# Tuning a helical minibinder against PLEKHF1

A methionine in a cysteine-rich loop marks this site on the target, pleckstrin homology domain-containing family F member 1 (PLEKHF1). The starting binder laid two helices across that loop and its surroundings.

Target sequence: MVDHLANTEINSQRIAAVESCFGASGQPLALPGRVLLGEGVLTKECRKKAKPRIFFLFNDILVYGSIVLNKRKYRSQHIIPLEEVTLDLLPETLQAKNRWMIKTAKKSFVVSAASATERQEWISHIEECVRRQLRATGRPPSTEHAAPWIPDKATDICMRCTQTRFSALTRRHHCRKCGFVVCAECSRQRFLLPRLSPKPVRVCSLCYRELAAQQRQEEAEEQGAGSPGQPAHLTGPICGASSGDDDDSDEDKEGSRDGDWPSRVEFYGSGVAWSAFHS

Starting binder: GRELERQLRYYREQLRRLLRQFRREERRIMRRRRFGRPSREEYRRLRERYKEEIARIIEFILEILRLLQ

Structure prediction before any mutation:
Amino acid sequence: MVDHLANTEINSQRIAAVESCFGASGQPLALPGRVLLGEGVLTKECRKKAKPRIFFLFNDILVYGSIVLNKRKYRSQHIIPLEEVTLDLLPETLQAKNRWMIKTAKKSFVVSAASATERQEWISHIEECVRRQLRATGRPPSTEHAAPWIPDKATDICMRCTQTRFSALTRRHHCRKCGFVVCAECSRQRFLLPRLSPKPVRVCSLCYRELAAQQRQEEAEEQGAGSPGQPAHLTGPICGASSGDDDDSDEDKEGSRDGDWPSRVEFYGSGVAWSAFHS
Amino acid sequence: GRELERQLRYYREQLRRLLRQFRREERRIMRRRRFGRPSREEYRRLRERYKEEIARIIEFILEILRLLQ
Repeated sequence: MVDHLANTEINSQRIAAVESCFGASGQPLALPGRVLLGEGVLTKECRKKAKPRIFFLFNDILVYGSIVLNKRKYRSQHIIPLEEVTLDLLPETLQAKNRWMIKTAKKSFVVSAASATERQEWISHIEECVRRQLRATGRPPSTEHAAPWIPDKATDICMRCTQTRFSALTRRHHCRKCGFVVCAECSRQRFLLPRLSPKPVRVCSLCYRELAAQQRQEEAEEQGAGSPGQPAHLTGPICGASSGDDDDSDEDKEGSRDGDWPSRVEFYGSGVAWSAFHS
Repeated sequence: GRELERQLRYYREQLRRLLRQFRREERRIMRRRRFGRPSREEYRRLRERYKEEIARIIEFILEILRLLQ
């Protein structure tokens, strides 16, 4: 059903409009066979607080970004291949409703919709697109996902050493392997996690030891009996090169903080998934 | 209010205690094992045991923080 929208003029116009909103700093999104299937604003939990983000669902990718001026200018474009996506349904609490987790190889995070209906529409359309993409590419469902980051305010101490108190002078960091909020002392080393980043990323001391031990074992198994194991390589000494870009580094200073944000989600196309939602 | 701030302090203290217990168990495993799969398997089982409890306490803390804002 979504295939009939491919190469249509309306689909091309919709994709071009999205590209225009991201401008020259965003990657091109148009590709042969790619279809924009839905869009809308979701509230995304970031390390410091929840923030609105614009989301675009295509048949093969999920794209989101920060909002500078709604429907006209977005920035900080993130592109997630759908074959890497798994959704976890989260229970409601008194203060947190209509939420679910989007789990990917590079990043896992919680989003919430404005209503239960909108939540269900997003979930059903994303799951349908993931299912179709996995079939089209022949790939098995992803089973390895990035750990979600613990929000900064959940703890006032380092979750690794349990000794360091955070303050205006003592900054919080996150381990990219386990998501724990850690101090600088407990995260002085970086490790290459290719699924997360092409560059070594910050990890806590325990995750570093575990990853290094696993790497040595995997290298020994690959070398077999005939070759001596490689010497322990420096996988990235500590310091300086910060790759700590997270979503909350982007500034939505005036941000669309109002409650007038369209809670309406737009899903385009034949409505195969839409019809199943209504039945 | 004051009751919510008291509850926040209580659950943060519970999180600290749980994290210290988790760290003690991690240290025990790492001290005993320098090699291979058993060490990783024991650590993985330990993480699973504590994962749910840590997440539950964090959710209580976040709920209180939402009420306080």

The methionine is the target's M159. All structures and binding outcomes here came from computation, not measurement. Each round applied swaps to the current lead, initially the starting binder, and was judged against it.

## Round 1: M30E/G36S

Basically, M30E/G36S pushed predicted binding upward. In helix 1, M30 had rested on the target's L206, whereas E30 formed a salt bridge with the target's R209, as did the binder's E26. Acidic side chains plausibly suited this basic spot. Loop position 36 made no lasting contact either way, though an indirect contribution remained possible. The variant became the current lead.

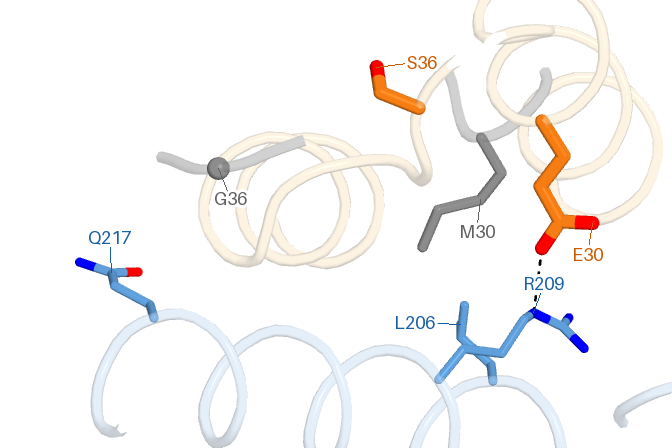
M30E/G36S near the target's L206, R209 and Q217, with old side chains gray, new ones orange and target residues blue. Only one of the repeated predictions is pictured each time, with dashes for its possible hydrogen bonds; some don't hold up in repeat predictions, and the text doesn't count them.

## Round 2: R20I/E30I/L46F

From what the model said, R20I/E30I/L46F likely diminished binding. In helix 1, I20 still leaned on the target's T162, but I30 gave up the bridge to the target's R209. F46 in helix 2 lost leucine's faint contact with the target's L206. Salt bridges to the target's D156 and R160 also disappeared, so the cost may have been spread widely. The swaps were dropped.

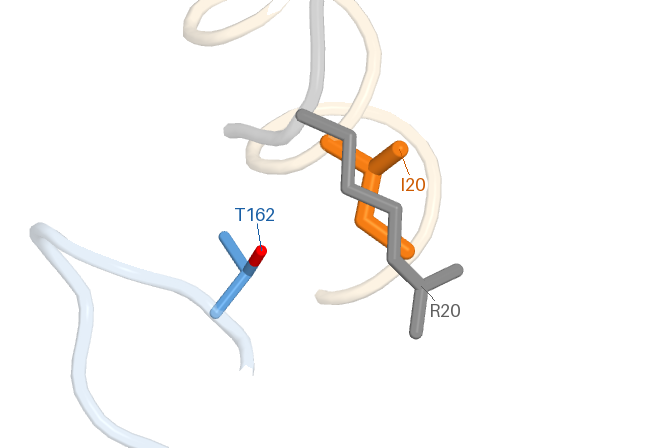
R20I beside the target's T162.

## Round 3: R44M/E59Y/L62E

R44M/E59Y/L62E, all in helix 2, was evaluated for binding, and the prediction was strongly unfavorable. Y59 traded a salt bridge with the target's R99 for packing and a backbone hydrogen bond at P91. E62 stayed against the target's P151 but brought negative charge near E45, probably a poor substitute for leucine. Position 44 lost only a marginal contact. The current lead stood.

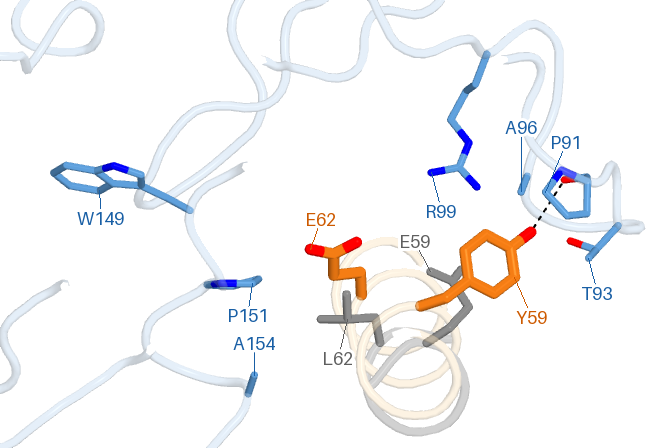
E59Y/L62E among the target's P91, T93, A96, R99, W149, P151 and A154.

## Round 4: R16A/Y43F/I58M

Basically, R16A/Y43F/I58M pushed computed binding downward. A16 in helix 1 lost arginine's bridge to the target's D156 and most of its packing on I157. In helix 2, Y43 had lain along the target's L206, R209, E210 and A213, while F43 only grazed E210. These losses presumably outweighed M58 reaching the target's A154 as well as I150. Nothing was kept.

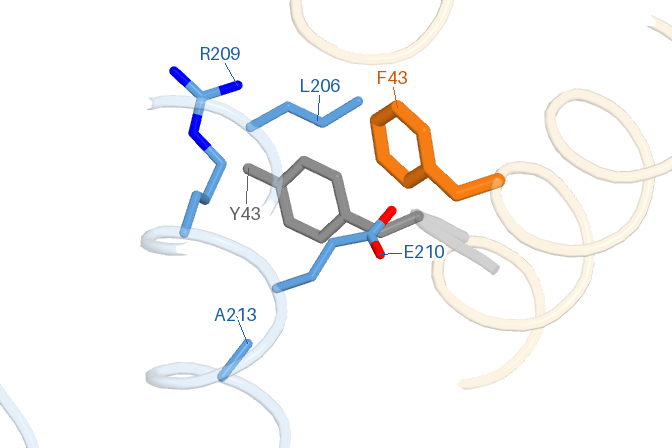
Y43F facing the target's L206, R209, E210 and A213.

## Round 5: F22I/E30A/L67M

By the model's account, F22I/E30A/L67M likely had little effect on binding. I22 withdrew from the target's F180 and L206, A30 let go of its R209, and M67, ending helix 2, met its Q95 as leucine had. The lost contacts did not explain the tie, which suggested that neither F22 nor E30 was essential. The current lead was unchanged.

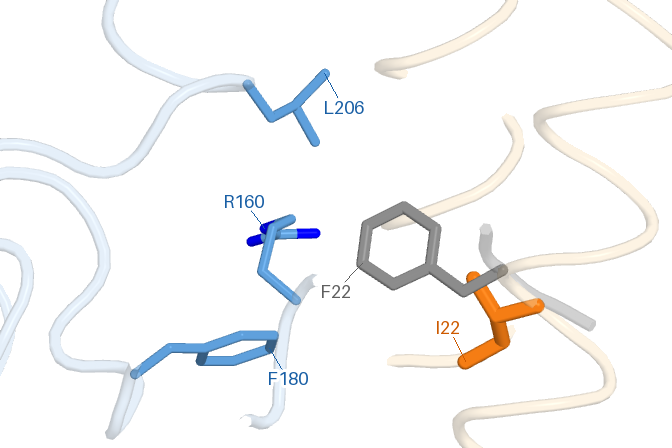
F22I near the target's R160, F180 and L206.

## Round 6: A55W/L65Q

For A55W/L65Q, the computed call on binding was unfavorable. In helix 2, W55 reached the target's P148 and I150, where alanine had made no lasting contact. Q65 stayed on the target's K153 and added a backbone hydrogen bond. Meanwhile, packing on the target's L206, R209 and R216 thinned, so the local gains may have cost fit elsewhere. The pair was set aside.

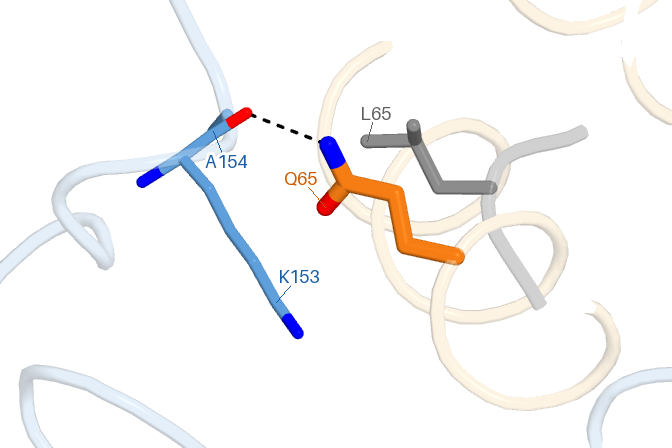
L65Q beside the target's K153 and A154.

## Round 7: L19V/R37D/E59L

Basically, L19V/R37D/E59L sent predicted binding sharply downward. No reliable bound arrangement emerged, leaving only the old contacts as clues. L19 in helix 1 had covered the target's M159, while R37 and E59 in helix 2 had met its R216 and R99, respectively. Shortening the first or changing charge at the others could have been responsible. The current lead stayed.

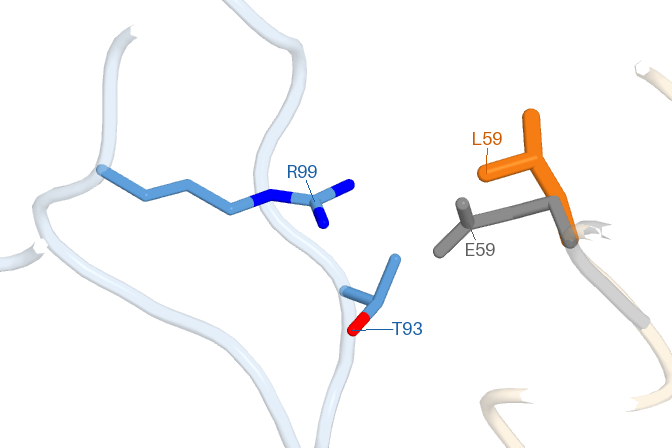
E59L near the target's T93 and R99, with the variant overlaid on the earlier design's pose.

## Round 8: R12A/L19V

From what the model said, R12A/L19V likely diminished binding greatly, and the binder again could not be placed with confidence. Alanine could not supply R12's hydrogen bond from helix 1 to the target's K153 backbone, and valine had less reach toward the target's M159. The recurrence cast suspicion on L19V without isolating it. Both swaps were discarded.

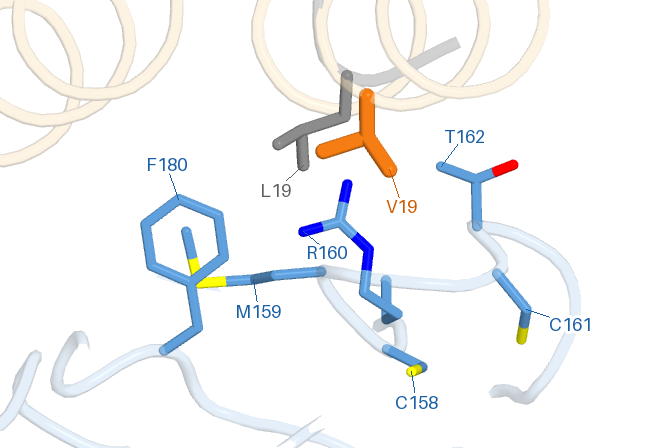
L19V, overlaid on the earlier design's pose, near the target's C158, M159, R160, C161, T162 and F180.

## Round 9: I58Y/I61F

I58Y/I61F was assessed next, and the binding prediction was strongly unfavorable. These helix 2 isoleucines had sat against the target's I150 and A154, respectively. Aromatic rings may have been too bulky there, but no trustworthy complex was available to show it. The isoleucines stayed.

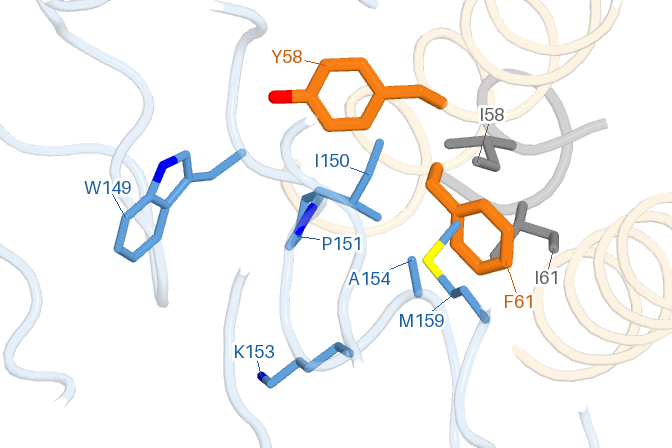
I58Y/I61F near the target's W149, I150, P151, K153, A154 and M159.

## Round 10: A55W/E59F/E63D

Basically, A55W/E59F/E63D moved modelled binding upward. The binder shifted, and W55 settled on the target's P148, I150 and P151. F59 gave up the bridge to the target's R99 and packed against L94, R99 and V110. D63 exchanged hydrogen bonds at the target's T93 and Q95 for salt bridges with K97 and R99.

The rings appeared to cover nonpolar surface while aspartate took over the charge pairing. Since W55 and another aromatic at 59 had each appeared in losing variants, the combination probably mattered. It became the current lead.

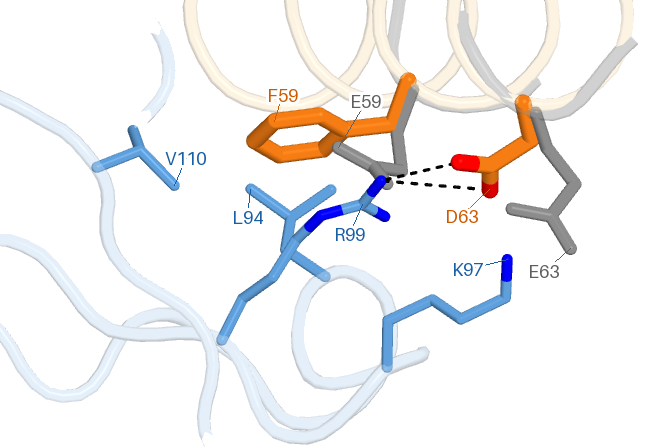
E63D and E59F by the target's L94, K97, R99 and V110, with the old binder overlaid on the new pose.

## Round 11: F22I/R33L/D63Q

According to the model, F22I/R33L/D63Q likely left binding about the same. I22 again lost the target's F180, and position 33 in helix 1 stayed clear of the target. Q63 surrendered the bridges to the target's K97 and R99, merely brushing Q95. New packing by the binder's W55 and F59 on the target's V110 and L90 may have compensated. The swaps were not adopted.

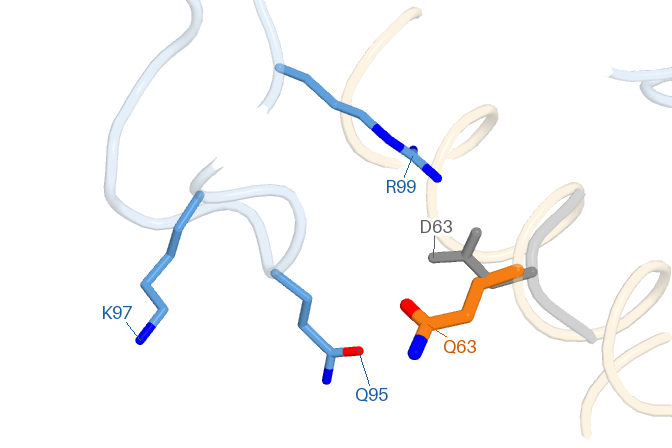
D63Q near the target's Q95, K97 and R99.

## Round 12: E26Q/S39G/R47F

E26Q/S39G/R47F was evaluated, and the predicted effect on binding was favorable. Q26 in helix 1 lost the salt bridge to the target's R160 but remained on L206. In helix 2, F47 exchanged a bridge to the target's E210 for packing on F180, while position 39 stayed out of contact. Aromatic packing may have been worth more than the exposed charge pairs, though no swap was tested alone. This became the current lead.

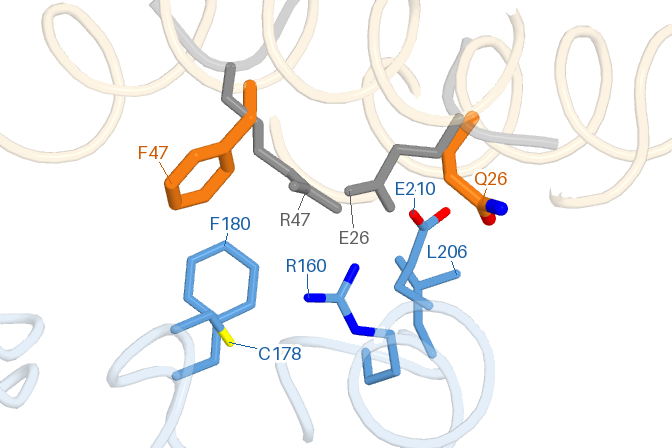
E26Q and R47F around the target's R160, C178, F180, L206 and E210.

## Round 13: L19V/F22Y/E30M

Basically, L19V/F22Y/E30M drove predicted binding far downward. V19 kept the target's M159 but no longer reached I157. Y22 remained on the target's F180, and M30 lost the bridge to its R209. Round 5 had tolerated losing that bridge, whereas every variant with V19 fared much worse, making valine the likeliest cause. The current lead held.

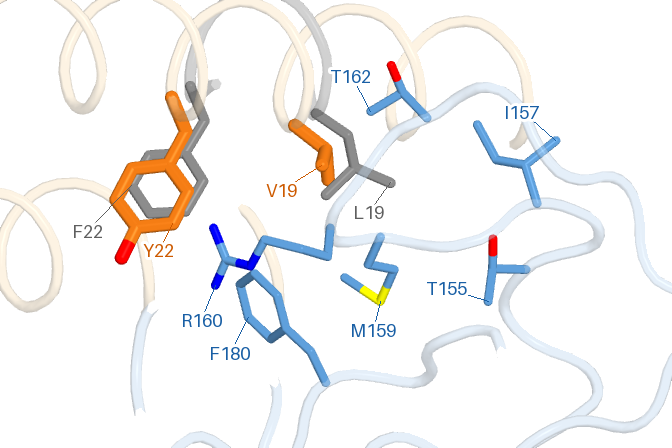
L19V/F22Y among the target's T155, I157, M159, R160, T162 and F180.

## Round 14: R12K/E52V/R66K

From what the model said, R12K/E52V/R66K likely made little difference to binding. K12 replaced the hydrogen bond to the target's K153 backbone with a salt bridge to D156. In helix 2, V52 kept the target's P91 but lost L94, and K66 preserved the bridge to its E45. Retaining both positive charges may have kept things even. The swaps were not carried forward.

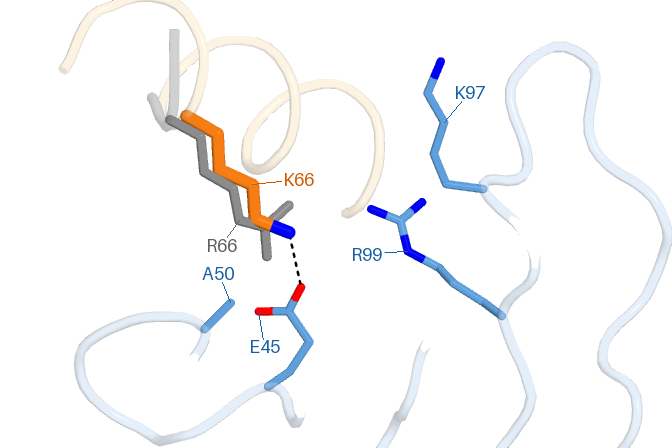
R66K near the target's E45, A50, K97 and R99.

## What the target wants from a binder

The best design came from round 12 and carried E26Q/M30E/G36S/S39G/R47F/A55W/E59F/E63D. It was predicted to bind far better than the start, with a confidently modelled interface.

Final binder: GRELERQLRYYREQLRRLLRQFRREQRRIERRRRFSRPGREEYRRLFERYKEEIWRIIFFILDILRLLQ

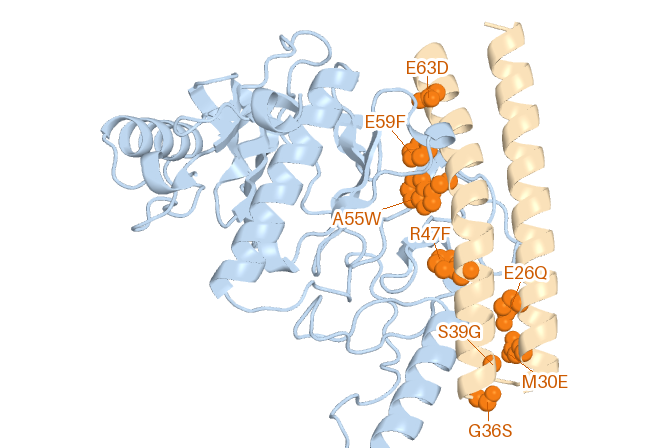
The final complex, with the target pale blue, the binder pale orange and side chains that differ from the start as orange spheres.

The predictions favored nonpolar coverage of the target's loop, with binder L19 on I157 and M159, and binder I58, I61 and L62 on I150, P151 and A154. Rings suited the neighboring patches: binder W55 on the target's P148, I150 and P151, F59 on L94, R99 and V110, F47 on F180, and Y43 on L206.

Around these, the favored designs kept positive residues at binder positions 12, 16 and 66, facing the target's K153 backbone, D156 and E45, respectively. Binder acids at 30 and 63 complemented the target's R209 and K97/R99, but appeared replaceable, as did binder F22.

Though always tested alongside other swaps, the binder changes the predictions most discouraged were valine at 19, aromatics at 58 and 61, and acid at 62. Removing the charge pairing at 59 was favored only as phenylalanine together with W55 and D63.